Engineering a minibinder against an Lrp/AsnC family transcription regulator

The surface that the binder covers on its target, an Lrp/AsnC family transcription regulator, is assembled from helices, strands and the loops beside them, and it mixes nonpolar, polar and charged side chains. The binder is a helical miniprotein of 79 residues.

Target sequence: MDDIPLDEVDRSILHQLQLNARQTDTEIAEKVDVTSTTVRNRLDKLEDAGVIRGYHPEINYEQAGYPLHVMFVCTVNPNELESVTEQTLDVRGVVTTRDLLGGERNVHIEVVAGTVSEVEEIRNELANLSMTINSSEIISETQVQSWDHFYPRTGPDADQDDDTDDGSVTDQR

Starting binder sequence: SLIMVMKLMLQLLLYIEDNGTPEQKAIAQRVREKYEEIEDINNATAAQLVAFIEGFKAELSDPETQRFLRDLKREVAKQ

Backbone model:
Amino acid sequence: MDDIPLDEVDRSILHQLQLNARQTDTEIAEKVDVTSTTVRNRLDKLEDAGVIRGYHPEINYEQAGYPLHVMFVCTVNPNELESVTEQTLDVRGVVTTRDLLGGERNVHIEVVAGTVSEVEEIRNELANLSMTINSSEIISETQVQSWDHFYPRTGPDADQDDDTDDGSVTDQR
Amino acid sequence: SLIMVMKLMLQLLLYIEDNGTPEQKAIAQRVREKYEEIEDINNATAAQLVAFIEGFKAELSDPETQRFLRDLKREVAKQ
Repeated sequence: MDDIPLDEVDRSILHQLQLNARQTDTEIAEKVDVTSTTVRNRLDKLEDAGVIRGYHPEINYEQAGYPLHVMFVCTVNPNELESVTEQTLDVRGVVTTRDLLGGERNVHIEVVAGTVSEVEEIRNELANLSMTINSSEIISETQVQSWDHFYPRTGPDADQDDDTDDGSVTDQR
Repeated sequence: SLIMVMKLMLQLLLYIEDNGTPEQKAIAQRVREKYEEIEDINNATAAQLVAFIEGFKAELSDPETQRFLRDLKREVAKQ
């Protein structure tokens, strides 16, 4: 009903998308050893079931002209979390919210901006919502890594990361 | 532009907004007004920011805030 079981092909496709979501169905099919039609059908299934929620680029906001990246740690009454979170996403510059369990410090809001004045405006808009801003932290760097537990660590890479074969940095050239 | 200097100034302003007394927040408002006199924070130099930090140190007596301002000035000077 709501949950569909993921089989080995589904997990392999998810792994490939986490490495590079701009691959074509054909490129994924070659790596997963199925047909491109199978890849398309499985992607449709994963999207329809909500396992894949969407495709979004990972953006270096500093290089895109928005070098100020701030996380606000906020407290929202749990009874109001859904409505306050929706209002927060309407504030210009908000790029991510996270709701945490608990009654205190339970909403984390990340914003990006080009100027100090813009950050202050965003903070003022947030302060007008039903929340308390507990702290403000400047994020200096973000690193993102694909989750590799769709395969065992000795799985696809262990099979044959030797294309080292030729050339790789491993033991042969 | 001196983006790291901009980040350090924002860090100062946010620190005061999160932790400051009403008097300290009034000082932060004056700092924001001086930024508006400088056409763009991207044009601010490290020397201008050190001068702003020294002005804050002259007006703020709290020992914890003074330690924060010294550390911030040191980071600005590295730029």

Each round makes one or more replacements in the baseline, the best design so far, and compares the result with it. Every structure and every verdict on binding comes from computation, not measurement.

Round 1. Leu13Lys and Asp18Met alter the binder's first helix, and Arg32Tyr its second. The starting design cannot be placed reliably on the target, so the old residues have no assignable partners. The predicted consequence is weakened binding. The variant has no reliable placement either, leaving no contacts to explain the result, and the starting design remains the baseline.

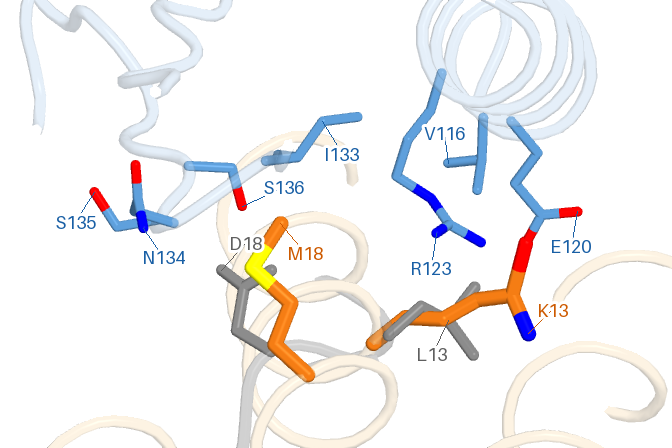
Asp18Met and Leu13Lys, with old side chains in gray, new ones in orange, and target residues, including Val116, Glu120, Arg123 and Ser136, in blue. Throughout, dashed lines are the polar contacts of just the one model drawn; the text follows the consensus of the predictions, so the two can differ.

Round 2. Met6Gln puts a polar amide in the first helix, where the methionine's contacts are likewise undefined. Carrying it, the binder is predicted to bind better than the baseline. Gln6 rests against target Leu68. Glutamine may suit this spot because it can pack while also offering hydrogen bonds that methionine cannot. The replacement is kept.

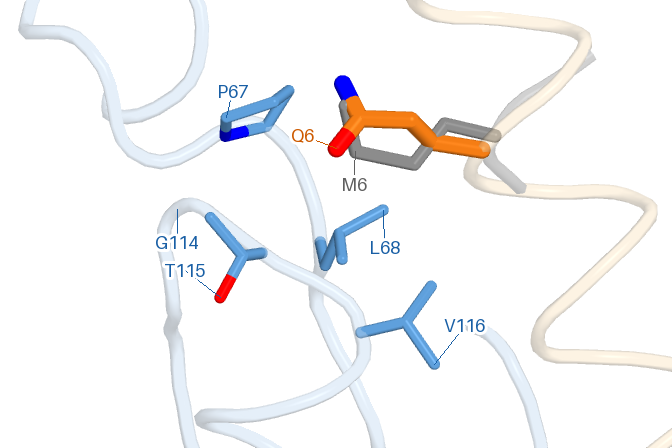
Met6Gln beside target Pro67, Leu68, Gly114, Thr115 and Val116.

Round 3. Glu17Ala comes with Glu33Thr and Phe52Leu. Binder Glu17, in the first helix, forms a salt bridge with target Arg123 but lies near the like-charged target Glu120; Glu33 and Phe52, in the second and third helices, make no lasting contact. Should these replacements be adopted, the target is expected to be held more tightly. Ala17 packs against Arg123, while the other two still have no steady partner. Relief of repulsion may outweigh the lost salt bridge, although no single replacement can be credited. All three enter the baseline.

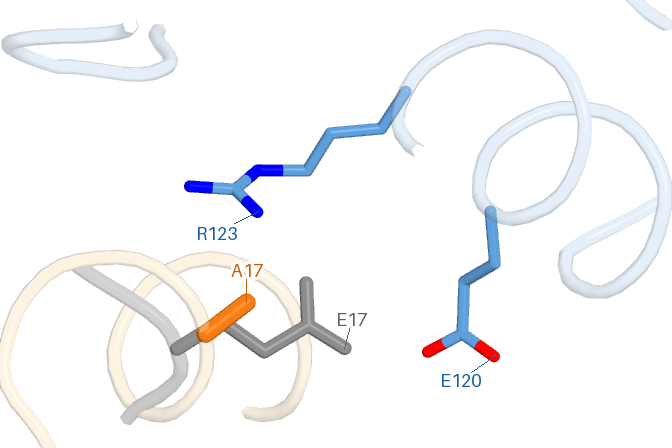
Glu17Ala beside target Glu120 and Arg123.

Round 4. Leu10Ala shortens a first-helix side chain nestled among target Leu68, Val116, Val119 and Ile138. The computed consequence is roughly preserved binding. Ala10 reaches only Leu68, but binder Lys7 now meets Leu68 too, and binder Leu14 meets Val119. These neighbors may compensate in this particular design. The baseline retains Leu10.

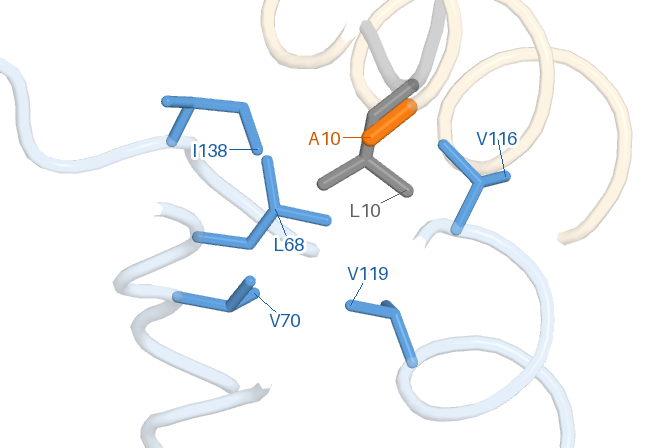
Leu10Ala among target Leu68, Val70, Val116, Val119 and Ile138.

Round 5. Ile3Phe, Arg32Phe and Tyr35Gln are made together. In the first helix, Ile3 lies against target Glu62 and Pro67; in the second, Arg32 forms a salt bridge with target Glu120 and Tyr35 leans on target Val116. With these replacements, the modelled binder binds worse than the baseline. Phe3 keeps the same partners, Phe32 contacts Val116 and Glu120 without a charge pair, and Gln35 only grazes target Val116 and Ser117. The lost salt bridge or tyrosine packing could be responsible, and the set is discarded.

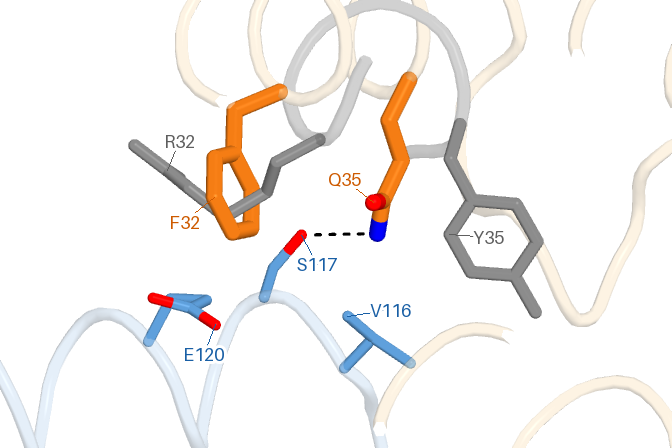
Arg32Phe and Tyr35Gln near target Val116, Ser117 and Glu120, with the old binder superimposed on the new pose.

Round 6. The replacements are Gln11His, Ala17Glu and Glu36Leu. In the first helix, Gln11 touches target Ile138 and Ala17 touches target Arg123; in the second, Glu36 hydrogen-bonds to the backbone of target Ser117. If all three are adopted, the predicted hold on the target is far weaker. No dependable binding arrangement remains, so the loss cannot be traced to one residue. The baseline stands.

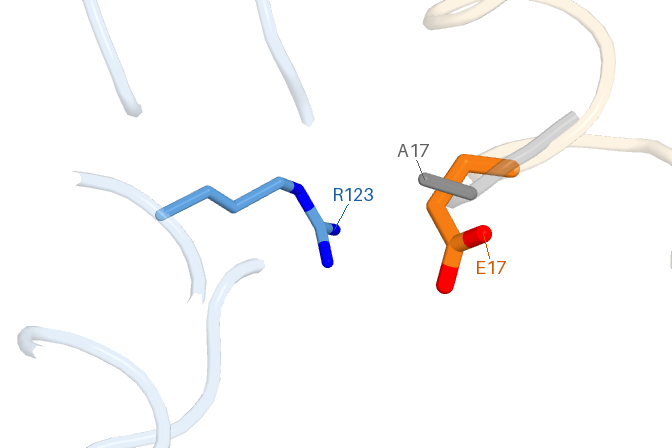
Ala17Glu beside target Arg123.

Round 7. Lys7Val, Leu13Lys and Ala17Arg all fall in the first helix. Lys7 forms a salt bridge with target Glu62, Leu13 brushes target Val116 and Glu120, and Ala17 meets target Arg123. The predicted result is greatly weakened binding, and the binder no longer settles into a credible position. Removing a salt bridge and placing a positive charge by Arg123 are plausible causes, though not separable here. None of the replacements is kept.

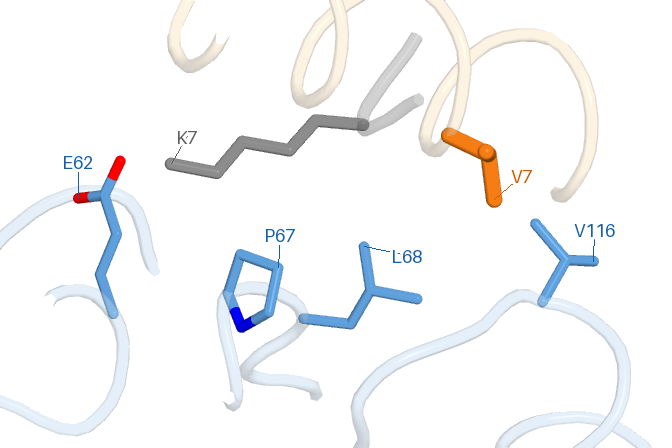
Lys7Val near target Glu62, Pro67, Leu68 and Val116.

Round 8. Ala17Glu, facing target Arg123, is combined with Ile38Thr in the second helix and Thr45Ser in a loop, two sites without steady target contacts. Carrying these, the binder is computed to bind worse than the baseline. Glu17 regains its salt bridge with Arg123 and binder Leu14 reaches target Val119, but binder Ile3 leaves target Glu62. As in round 3, a salt bridge from position 17 seems to assure no net gain, though the accompanying replacements may contribute. The set is dropped.

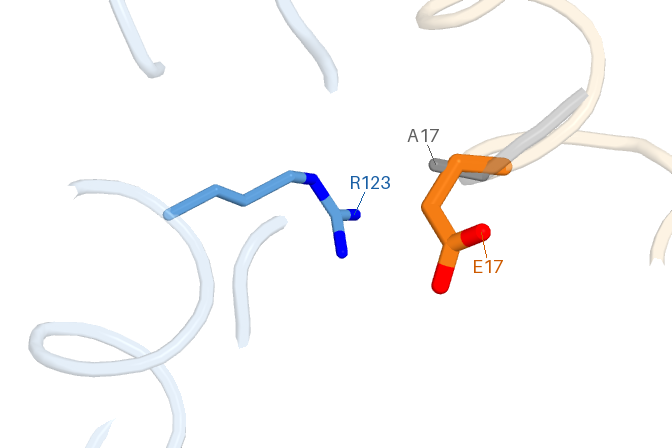
Ala17Glu with target Arg123.

Round 9. Lys7Tyr alone replaces the lysine paired with target Glu62. Should it be adopted, the target is expected to be held much more weakly. Tyr7 hydrogen-bonds to the backbone of target Pro67 and packs against target Leu68 and Ile138, yet the salt bridge disappears, as does the contact of binder Ile3 with Glu62. Charge pairing apparently matters more here than added packing, and Lys7 stays.

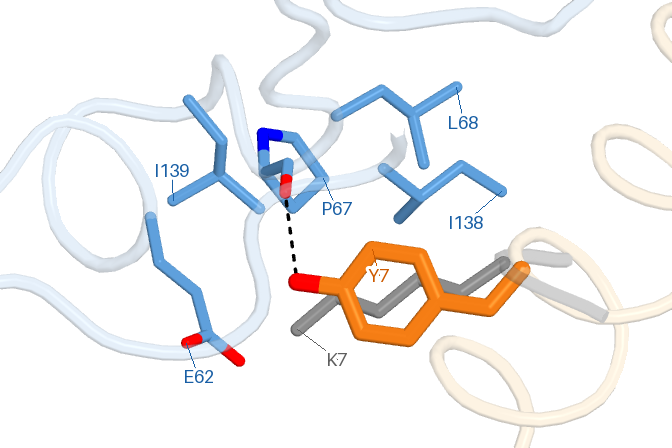
Lys7Tyr with target Glu62, Pro67, Leu68 and Ile138.

Round 10. Ala17Val enlarges the side chain resting on target Arg123. The modelled consequence is weakened binding. Val17 still touches Arg123, while binder Ile3 loses target Glu62. Valine, branched near the backbone and less suited to helices than alanine, may shift the first helix. Ala17 is retained.

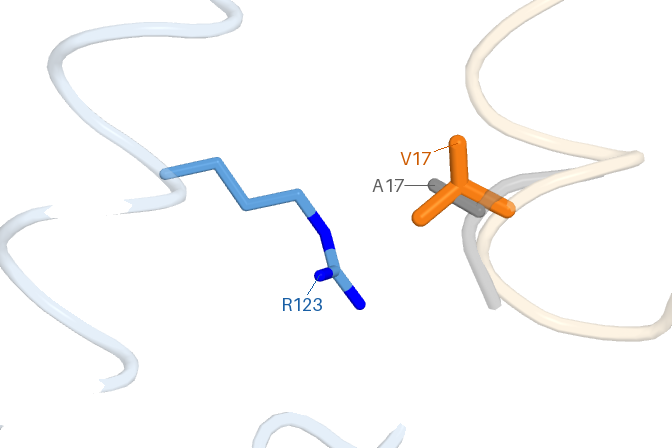
Ala17Val beside target Arg123.

Round 11. Asp18Glu lengthens a first-helix residue that forms a salt bridge with target Arg123, touches target Ser135, and hydrogen-bonds to both backbone and side chain of target Ser136. With this replacement, the binder is predicted to bind worse than the baseline. Glu18 keeps both hydrogen bonds but loses the salt bridge, and binder Ala17 also parts from Arg123. The extra methylene probably misplaces the charge, so Asp18 stays.

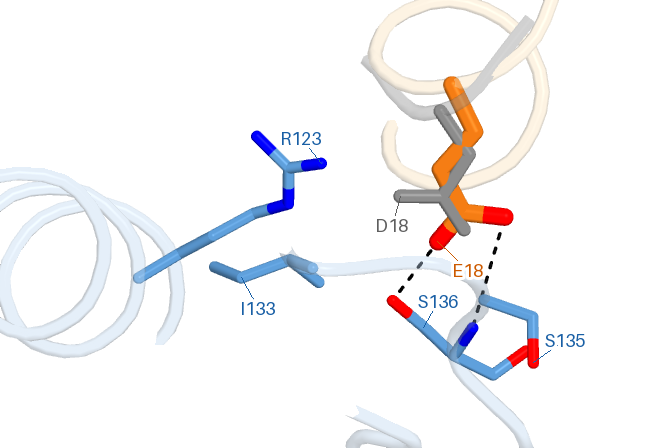
Asp18Glu with target Arg123, Ile133, Ser135 and Ser136.

Round 12. Lys7Arg exchanges the partner of target Glu62 for another basic residue. Were it adopted, the target would be held about equally tightly, by prediction. Arg7 preserves the salt bridge and adds a hydrogen bond to the backbone of target Pro67. Together with the tyrosine result, this suggests that the positive charge is what counts. The baseline keeps lysine.

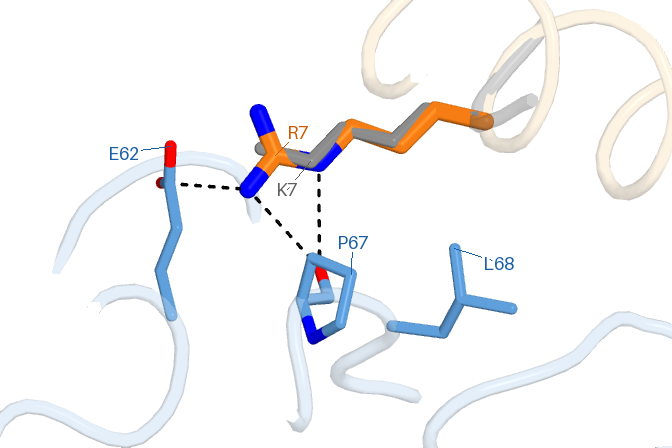
Lys7Arg with target Glu62, Pro67 and Leu68.

Round 13. Asp18Asn neutralizes, at nearly constant size, the residue engaging target Arg123, Ser135 and Ser136. The predicted effect is weakened binding. Asn18 retains the Ser135 contact and the bond to the Ser136 backbone, but loses the salt bridge and the bond to the serine side chain; binder Ala17 again loses Arg123. Position 18 appears to need both the charge and the length of aspartate, which remains.

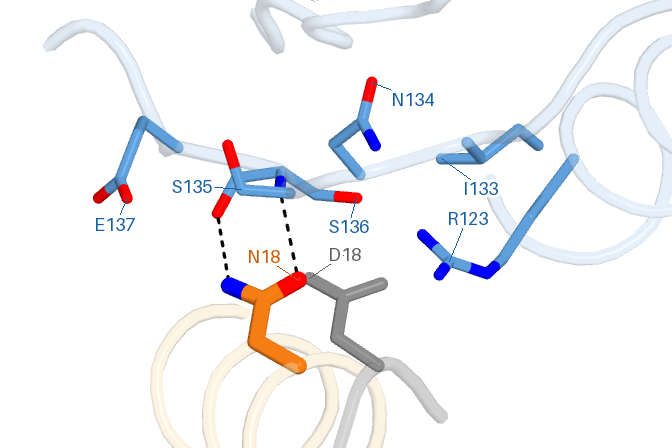
Asp18Asn near target Arg123, Ser135, Ser136 and their neighbors.

Round 14. Leu13Phe, Leu14Lys and Ala17Val alter the first helix. Leu13 skims target Val116 and Glu120, Leu14 lies on target Val70 and Ser136, and Ala17 meets target Arg123. Carrying all three, the binder is expected to bind far worse than the baseline. No trustworthy complex emerges. A charge beside nonpolar Val70 may be costly, but Val17 is already unfavorable alone and the effect of Phe13 is unknown. The set is rejected.

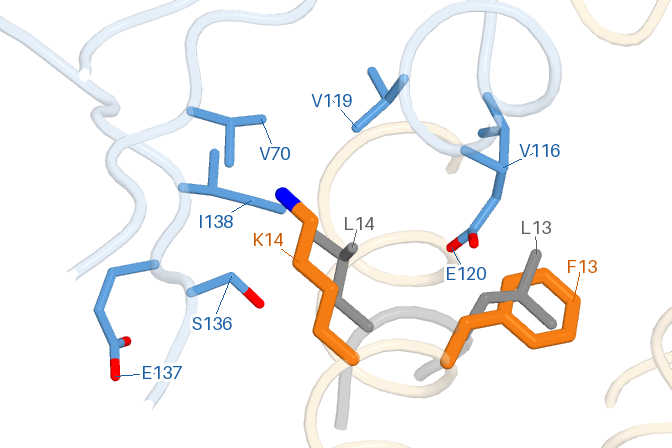
Leu14Lys and Leu13Phe near target Val70, Val116, Val119, Glu120, Ser136 and Ile138.

Round 15. Ala44Pro changes a binder loop residue with no lasting target contact. Should it be adopted, the target is predicted to be held far more tightly. Pro44 has no steady partner either, but binder Met9, Asp18 and Asn42 gain packing against target Val116, Ser136 and Thr115, respectively, while binder Arg32 loses packing against target Glu120. Proline restricts the backbone and may hold the loop in a shape that seats Asn42 better. It joins the baseline.

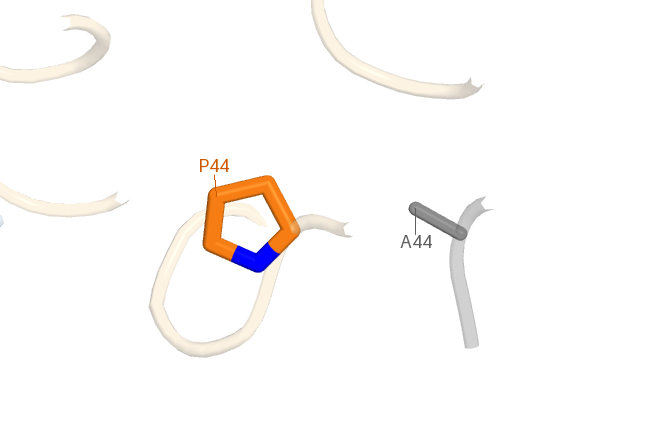
Ala44Pro, with the old binder superimposed on the new pose and no target residue near enough to draw.

Round 16. Leu10Ala is now made in the baseline containing Pro44, where Leu10 again touches target Leu68, Val116, Val119 and Ile138. The computed consequence is greatly weakened binding. Ala10 keeps only Leu68. Binder Lys7 and Leu14 gain the same contacts as in round 4, and binder Arg32 packs against target Glu120 again, but binder Asn42 loses target Thr115 and its hydrogen bonds to the backbone of target Val116 and Ser117. The fit reached with Pro44 seems to depend on Leu10, which would explain why a replacement tolerated earlier is costly here. Leu10 stays.

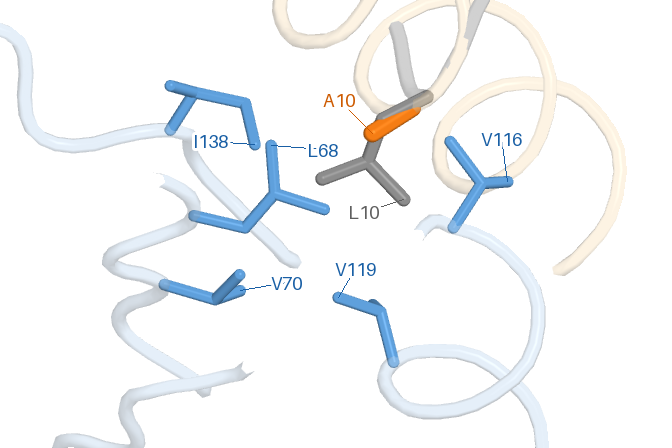
Leu10Ala beside target Leu68, Val70, Val116, Val119 and Ile138.

The best design is that of round 15. It carries Met6Gln, Glu17Ala, Glu33Thr, Ala44Pro and Phe52Leu, has a confidently modelled interface, and is predicted to bind far better than the start.

Final binder sequence: SLIMVQKLMLQLLLYIADNGTPEQKAIAQRVRTKYEEIEDINNPTAAQLVALIEGFKAELSDPETQRFLRDLKREVAKQ

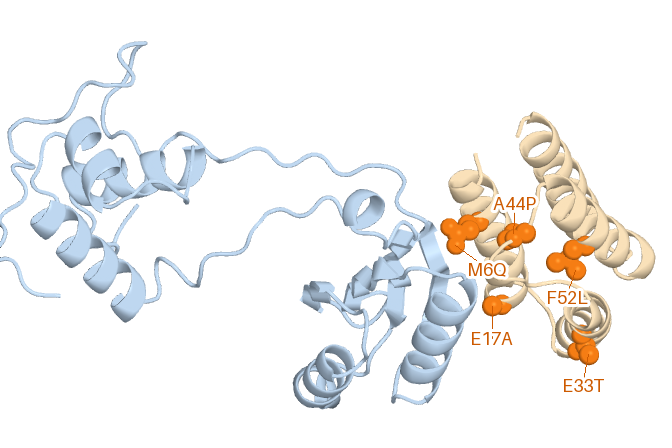
The final complex, with the target in pale blue, the binder in pale orange, and side chains that differ from the start as orange spheres.

The predictions favor a first helix with a nonpolar center and charged flanks. Binder Leu10 and Leu14, assisted by Met9, cover target Leu68, Val70, Val116, Val119 and Ile138. On one flank, lysine or arginine at position 7 pairs with target Glu62, Ile3 rests on target Glu62 and Pro67, and glutamine at position 6 touches Leu68 and bonds to the backbone of target Gly114. On the other, a small alanine at 17 and an aspartate at 18 engage target Arg123, the aspartate also bonding to target Ser136. Beyond this helix, binder Arg32 pairs with target Glu120, and proline at 44 appears to help binder Asn42 grip target Thr115, Val116 and Ser117. The predictions argue against trading the charge at 7 for packing, enlarging residue 17, lengthening or neutralizing residue 18, and trimming Leu10 once the loop carries proline.